Questions about an antibody for a DUF4258 protein

The target is a DUF4258 domain-containing protein from a Chloroflexota bacterium: MELDYSDHALFRMRRRLISAESVEAVVDAPGLRVPDRNDPTIERFFGRYSLDDDRVLRVAVNTTASPWRIVTVFFDHRMRGRL

The starting binder is an antibody Fv: VH: QVQLVQSGAEVKKPGSSVKVSCKASGGTSSNYIFGWVRQAPGQGLEWVGSVLLIPGSANYARKFQGRVTITADKSSNIAYMELTSLRFEDTAVYYCARKDIPDGDEEEDEDEEEKLVWGQGTTVTVSS VL: QSALTQPPSASGSPGQSVTISCTGTYNKKNNLNIYSWYQQHAGKVPKLMIFEEFKRESGVPDRFSGSKSGNTASLTVSGLQAEDEADYYCSSFDLKHFYQVFGGGTKLTVL

Here is the predicted structure of the unmutated complex.
């Protein structure tokens, strides 16, 4: 899957050492996928960063863009251990 | 600040193995990445590989794939690089470097430093 | 894994500006590579000068600046001083697989 990365997403990925492989894995097979409450072009994708830890990666994706555009990425503490 | 102290110089024969250690002290971050970079006499810097403490994944430069293993031990705060099937060309100074990952999920982190620390280097000499 | 090309040498007189280029082989479209610059004086450990293309590390003077255009990162040293004479390495960090690569280095001479 080809994804377009925003500068903000790249900044987050650099600082938190979140790989594009992990982002792509979550977008390809999310544990949870819901629309964003505030922006109708955005969907939120949730998935585990790794099978070896319980952190949950949250990926905000503009699914109306072609290719889909990663808007931001971070670990969602509220979801830890829930997926 | 994090400080890195590496193990001492090694003299090895071709075909043998070397394991270099890099002990960190002073850091408080729960996650970090250790990288290994070498420099042969009179040559430039060359990335060997790295390991991310959590989840423990390692990545290696293509030329070292199959000969190098990089690990990090959370409890001892020591990272290791083991290089096998040593050749004369592996004679170099081997540096470890560590980058701490900020705890939490602050999106607008305004930290203006990379927080990258280098060890003092370990000389590995491959000689018959 | 990519390669980074730097000129083997650069020179300038005290007070002048010098720019060192670092050219990668990847197309910039959806570029996941992050560039950094390191300074190394003879016999010393490399020192990070610039990270994330243009950000100066703590303690690095303002006269060092970084930029990026297409597949080329640049380090500019303005107000050149004798202590700037060193080897300079660019590095690229790949956010897809966490691979890193260094350029061949540039020996900066202050005339």

The site centres on the target's arginine-rich helix from D7 to R16 and the loop after it, L17 to S19, with a strand around F74 alongside. H: and L: mark the binder's heavy and light chains, each numbered sequentially, and target residues have no prefix. All structures here are models, so every binding effect is a prediction rather than a measurement. Each variant is built on the current lead, initially the starting design, and compared with it.

H:D111 in CDR-H3 hydrogen-bonds to R15 through its backbone, and L:N31 in CDR-L1 grazes L10. Before H:D111->F and L:N31->E go on the order sheet, do they hurt binding? Yes, predicted binding suffers, and both are dropped. H:F111 keeps the backbone bond, while L:E31 meets L10 and bonds to R14 through its backbone. However, H:P102 loses its bond to R16 and H:E107 its bond to H8, so disturbance of CDR-H3 may outweigh the gains.

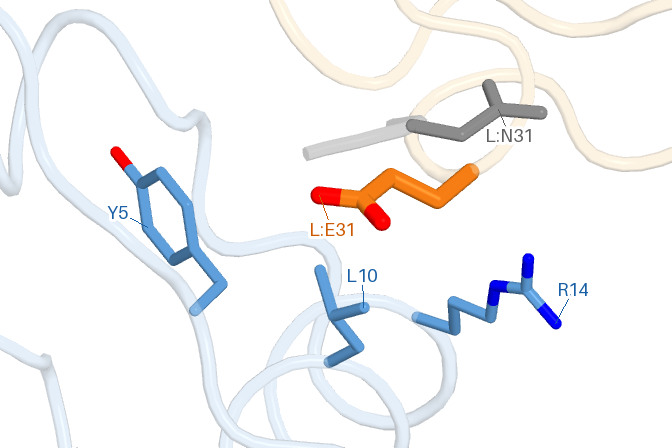
L:N31->E near Y5, L10 and R14, with the old side chain gray, the new one orange and target residues blue. Only one of the repeated predictions is pictured each time, with dashes for its possible hydrogen bonds; the description keeps to bonds found in a majority of the models.

In CDR-H3, H:K99 lightly brushes R14 and R15, and H:I101 rests against R16 and L17. Is a variant with H:K99->R and H:I101->V likely to gain or lose affinity? It is predicted to gain, and becomes the current lead. H:R99 hydrogen-bonds to the backbone of R14 and R15 despite their like charge, H:V101 keeps the isoleucine's partners, and H:E114 forms a salt bridge with R15. Arginine's reach and extra hydrogen-bond donors may help, but neither substitution is tested alone.

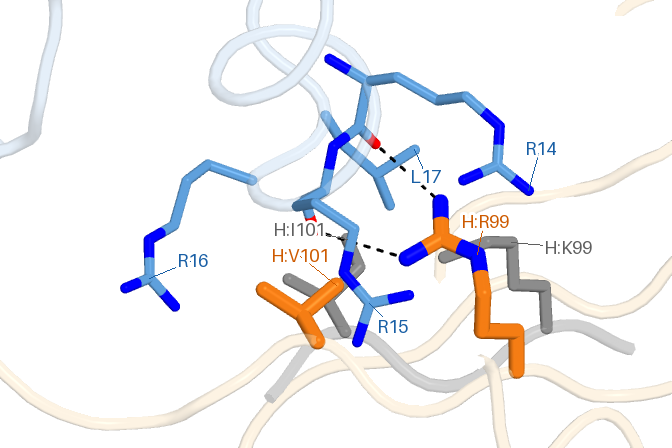
H:K99->R and H:I101->V beside R14, R15, R16 and L17.

H:R99 now holds that backbone, while L:F54 in CDR-L2 lies against F11. How would you characterise the outcome of H:R99->G with L:F54->N? Modelled binding is about unchanged, so the lead stays. Neither new residue keeps a steady contact, but H:D103 gains a backbone bond to H77 and L:F93 meets L17. Either these compensate, or the arginine's bonds matter less than they appear to.

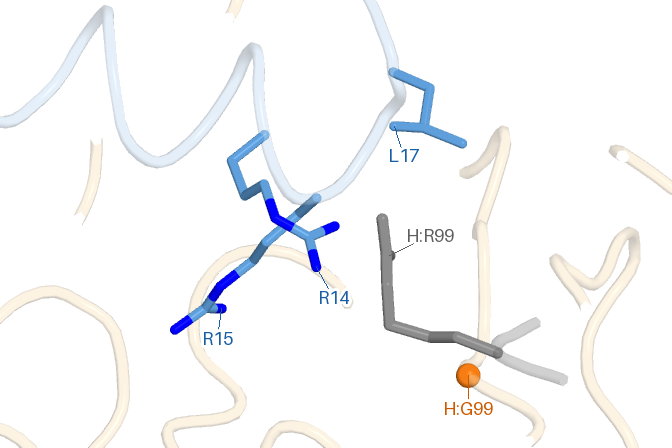
H:R99->G near R14, R15 and L17.

L:F98 in CDR-L3 covers L17, I18 and S19. True or false: L:F98->Y, together with H:R99->Y at the R14 and R15 backbone, strengthens binding. False; predicted binding is far weaker, and the pair is discarded. The variant has no reliable pose from which to read contacts. A ring may be too bulky at H:99, or a hydroxyl unwelcome against the L17 loop, and the two possibilities cannot be separated.

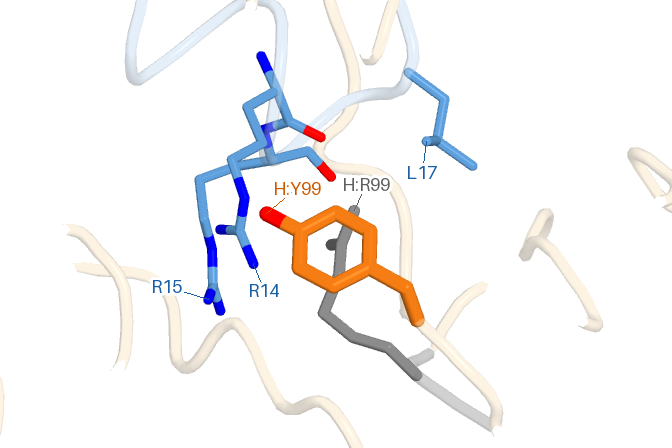
H:R99->Y, laid onto the earlier design's pose, with R14, R15 and L17.

H:E107 in CDR-H3 makes a backbone hydrogen bond to R12. True or false: H:E107->F would cost some binding. False; binding is predicted to hold, and the lead is unchanged. The phenylalanine settles against F74 instead, plausibly trading a polar contact for an aromatic one of similar worth.

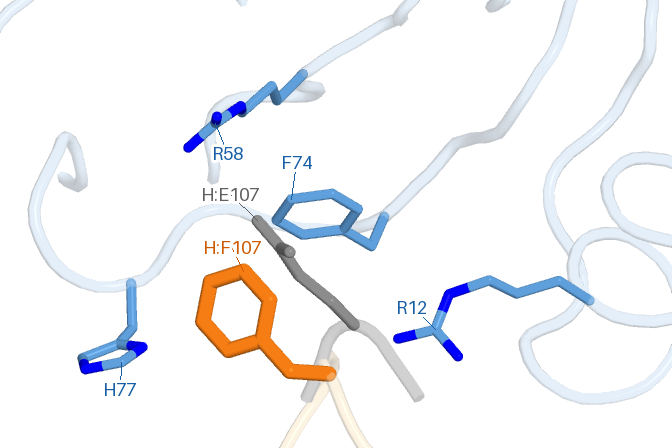
H:E107->F among R12, R58, F74 and H77.

L:N30 in CDR-L1 only skims E2 and L3. Is L:N30->S expected to increase affinity? No real change is expected, and it is not kept. Serine finds no lasting partner, which suggests that the asparagine contributes little at this edge of the site.

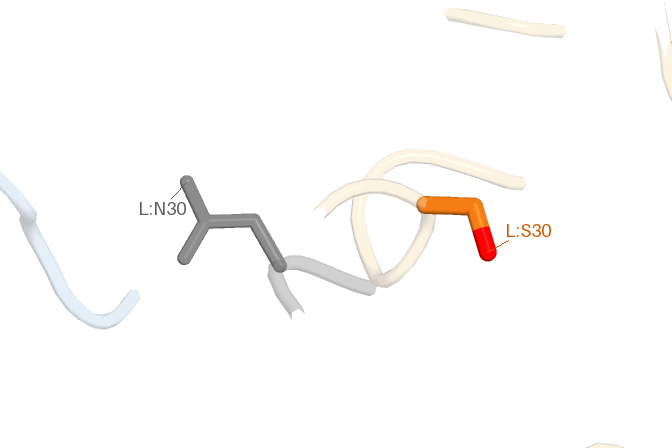
L:N30->S, with the old binder laid onto the new pose and no target residue close enough to draw.

Framework residue L:F51 grazes R14 and R15, and L:K96 in CDR-L3 grazes S19 and A20. Would ordering L:F51->Y with L:K96->L hurt binding? No, the pair is essentially neutral in the prediction, and is left behind. L:Y51 still only brushes R14, while L:L96 leans on A20 and E21. That added packing may be offset by H:R99 losing its bond to the R15 backbone.

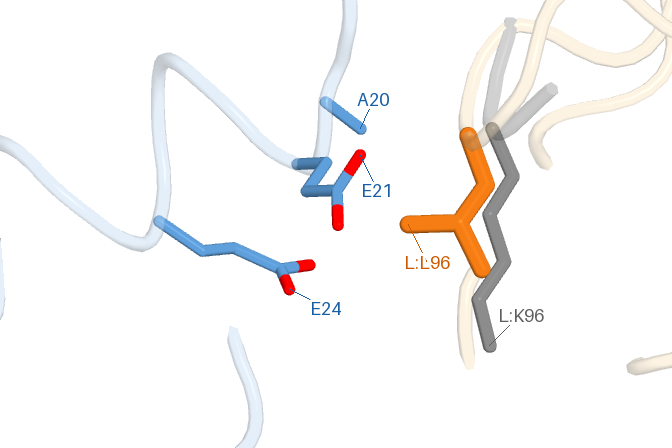
L:K96->L beside A20, E21 and E24.

Back at L:N30, with its faint touch on E2 and L3, is L:N30->I likely to gain or lose affinity? Likely neither; computed affinity holds and asparagine stays. Isoleucine, like serine, makes no steady contact, so this position probably lies too far out for its chemistry to matter.

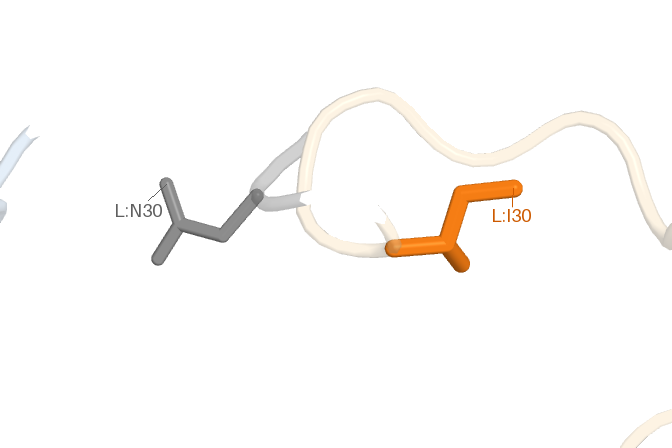
L:N30->I, with the old binder laid onto the new pose and no target residue within drawing range.

H:E112 in CDR-H3 has no steady contact with the target. What is the binding outcome of H:E112->Y? Predicted binding improves, giving a new current lead. The tyrosine lies against R15, which also gains contact with H:P102 and a salt bridge with L:E52, although H:P102 lets go of R16. An aromatic face suits arginine's flat, charged tip and aliphatic stem, and likely offers more than an unpaired glutamate. Here the gain traces to a single substitution.

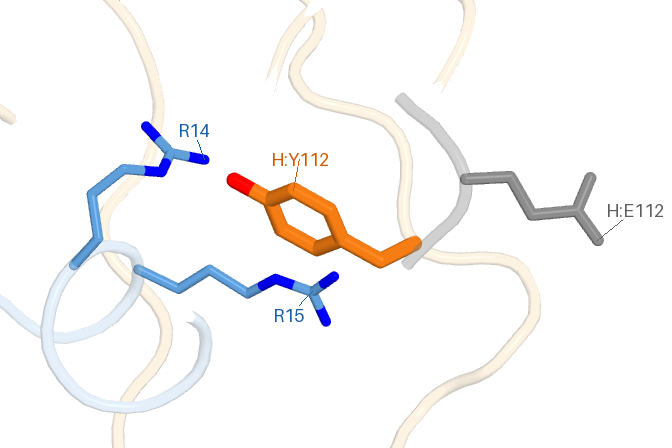
H:E112->Y next to R14 and R15.

L:I34 in CDR-L1 contacts L10, F11 and R14, and L:F93 in CDR-L3 contacts R14 and L17. True or false: L:I34->V with L:F93->I strengthens binding. False; modelled binding is essentially unchanged, and the lead stands. The smaller side chains give up L10 and L17 respectively, but both still reach R14. Modest trimming seems tolerable, perhaps because other residues also cover L10 and L17.

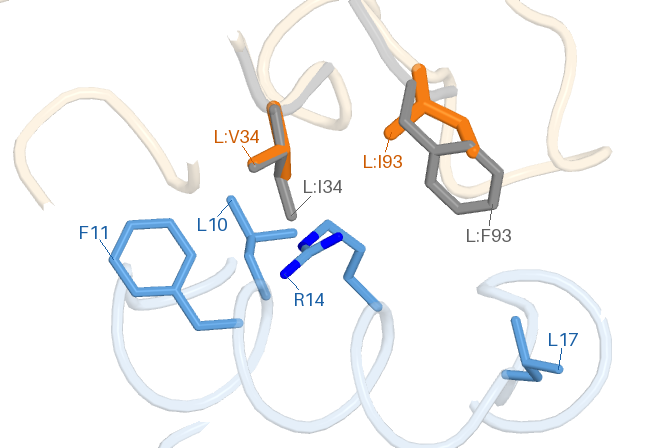
L:I34->V and L:F93->I with L10, F11, R14 and L17.

H:E107 now just brushes R12, while L:L95 in CDR-L3 nestles against L10, M13 and R14 and bonds backbone to backbone with A20. True or false: H:E107->T with L:L95->F would cost binding. True; the predicted loss is large, and both are rejected. H:T107 has no steady contact and L:F95 keeps all the leucine's partners, so the contacts do not explain the size of the drop. Since H:107 tolerated phenylalanine earlier, crowding at L:95 is the likelier cause, though unproven.

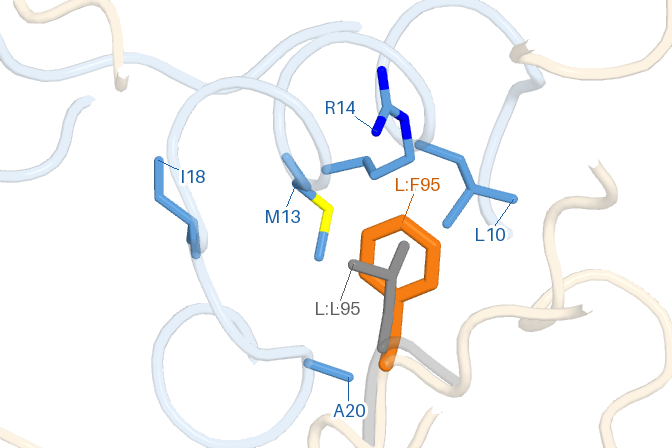
L:L95->F among L10, M13, R14, I18 and A20.

H:R99 bonds to the R14 and R15 backbone, and the backbone of H:G104 in CDR-H3 bonds to H77. Is H:R99->E with H:G104->N expected to increase affinity? No, it is expected to stay about level, so neither is adopted. H:E99 forms a salt bridge with R14, H:N104 hydrogen-bonds to R16, and H:D103 pairs with R55. But L:E52 loses its own bridge to R14, so the charge reversal may largely swap one partner for another.

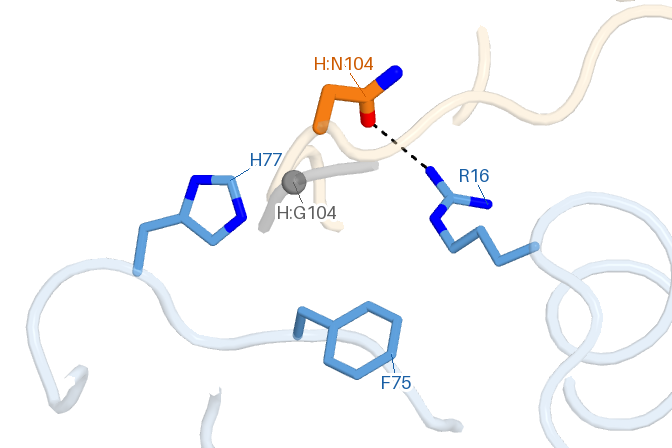
H:G104->N near R16, F75 and H77.

L:F93 sits against R14 and L17. Before L:F93->Y is ordered, does it hurt binding? No, it is predicted to be neutral, and the lead keeps phenylalanine. Tyrosine touches the same residues, so its hydroxyl appears to be accommodated without adding much.

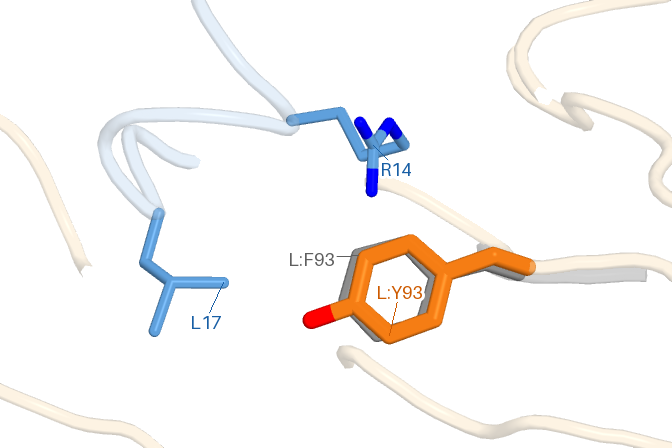
L:F93->Y beside R14 and L17.

L:I34 touches L10, F11 and R14, and L:E53 in CDR-L2 lies against F11. Is L:I34->V with L:E53->Y likely to gain or lose affinity? A gain is predicted, and this becomes the current lead. L:V34 retains F11 and R14, L:Y53 meets F11, and framework residue L:K68 gains a salt bridge with D7. A ring should suit F11 better than a carboxylate does. The valine was part of a neutral pair earlier, which points toward the tyrosine without isolating it.

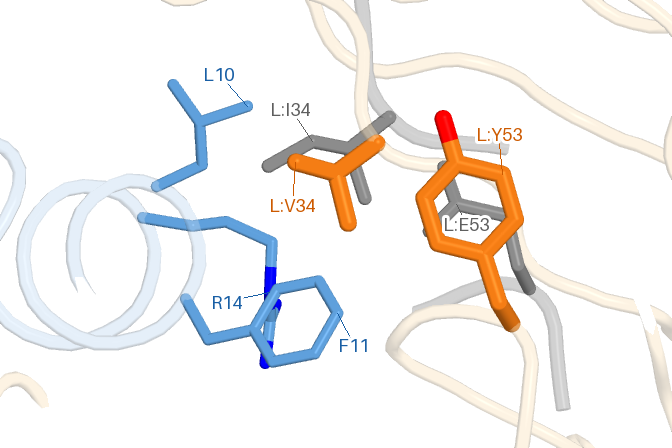
L:I34->V and L:E53->Y around L10, F11 and R14.

H:D100 in CDR-H3 makes only glancing contact with R15. How does H:D100->N come out? Computed binding is about the same, and the aspartate stays. Asparagine grazes R15 in the same way, suggesting that this charge does little for the interface.

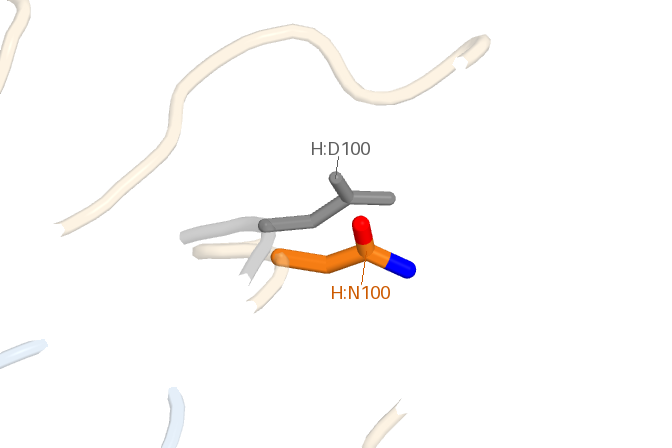
H:D100->N, with no target residue near enough to draw.

H:D103 in CDR-H3 rests on F75 and bonds to H77 through its backbone, while L:F54 skims D7 and F11. True or false: H:D103->S with L:F54->Y strengthens binding. False; predicted binding hardly moves, and neither is kept. H:S103 only brushes F75 and loses the H77 bond, and L:Y54 only brushes D7. These outer contacts seem to carry little weight.

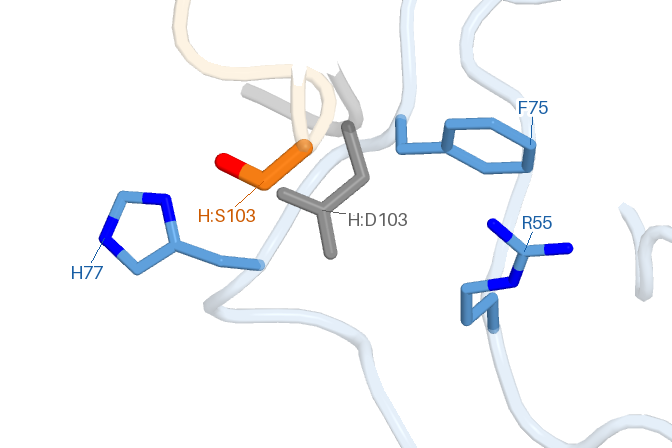
H:D103->S near R55, F75 and H77.

Which design is best overall? It carries H:K99->R, H:I101->V, H:E112->Y, L:I34->V and L:E53->Y, and is predicted to bind far better than the start, with a confidently modelled interface.

Its sequences are: VH: QVQLVQSGAEVKKPGSSVKVSCKASGGTSSNYIFGWVRQAPGQGLEWVGSVLLIPGSANYARKFQGRVTITADKSSNIAYMELTSLRFEDTAVYYCARRDVPDGDEEEDEDYEEKLVWGQGTTVTVSS VL: QSALTQPPSASGSPGQSVTISCTGTYNKKNNLNVYSWYQQHAGKVPKLMIFEYFKRESGVPDRFSGSKSGNTASLTVSGLQAEDEADYYCSSFDLKHFYQVFGGGTKLTVL

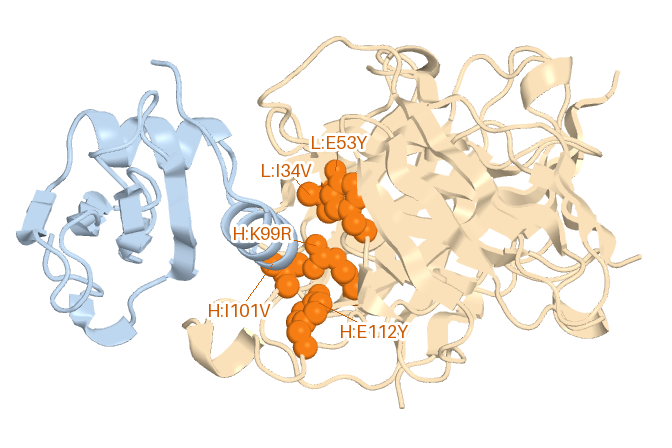
The whole final complex, with the target pale blue, the binder pale orange and side chains that differ from the start as orange spheres.

What does this target want from a binder? The predictions favor aromatic and acidic partners for its helix. Tyrosine at H:112 against R15 has the clearest support, and tyrosine at L:53 against F11 is probably helpful. The acids H:D109, H:E114 and L:E52 pair with the target's arginines, though an acid that lacks a partner, as at H:112, can be worth replacing. Arginine at H:99 belongs to the best design, but glycine and glutamate each appear in neutral pairs.

The models also favor well-fitted hydrophobic side chains: L:L95 against L10, M13 and R14, L:V34 against F11, and H:I33, H:L52, H:V101, L:F93 and L:F98 around L17. Changes at L:30, H:100 and H:103 bring little. What the predictions disfavor is added bulk at the core, seen in the pairs containing L:L95->F, or H:R99->Y with L:F98->Y, and also the pairing of H:D111->F with L:N31->E. In each case the blame belongs to the pair until its substitutions are tested apart.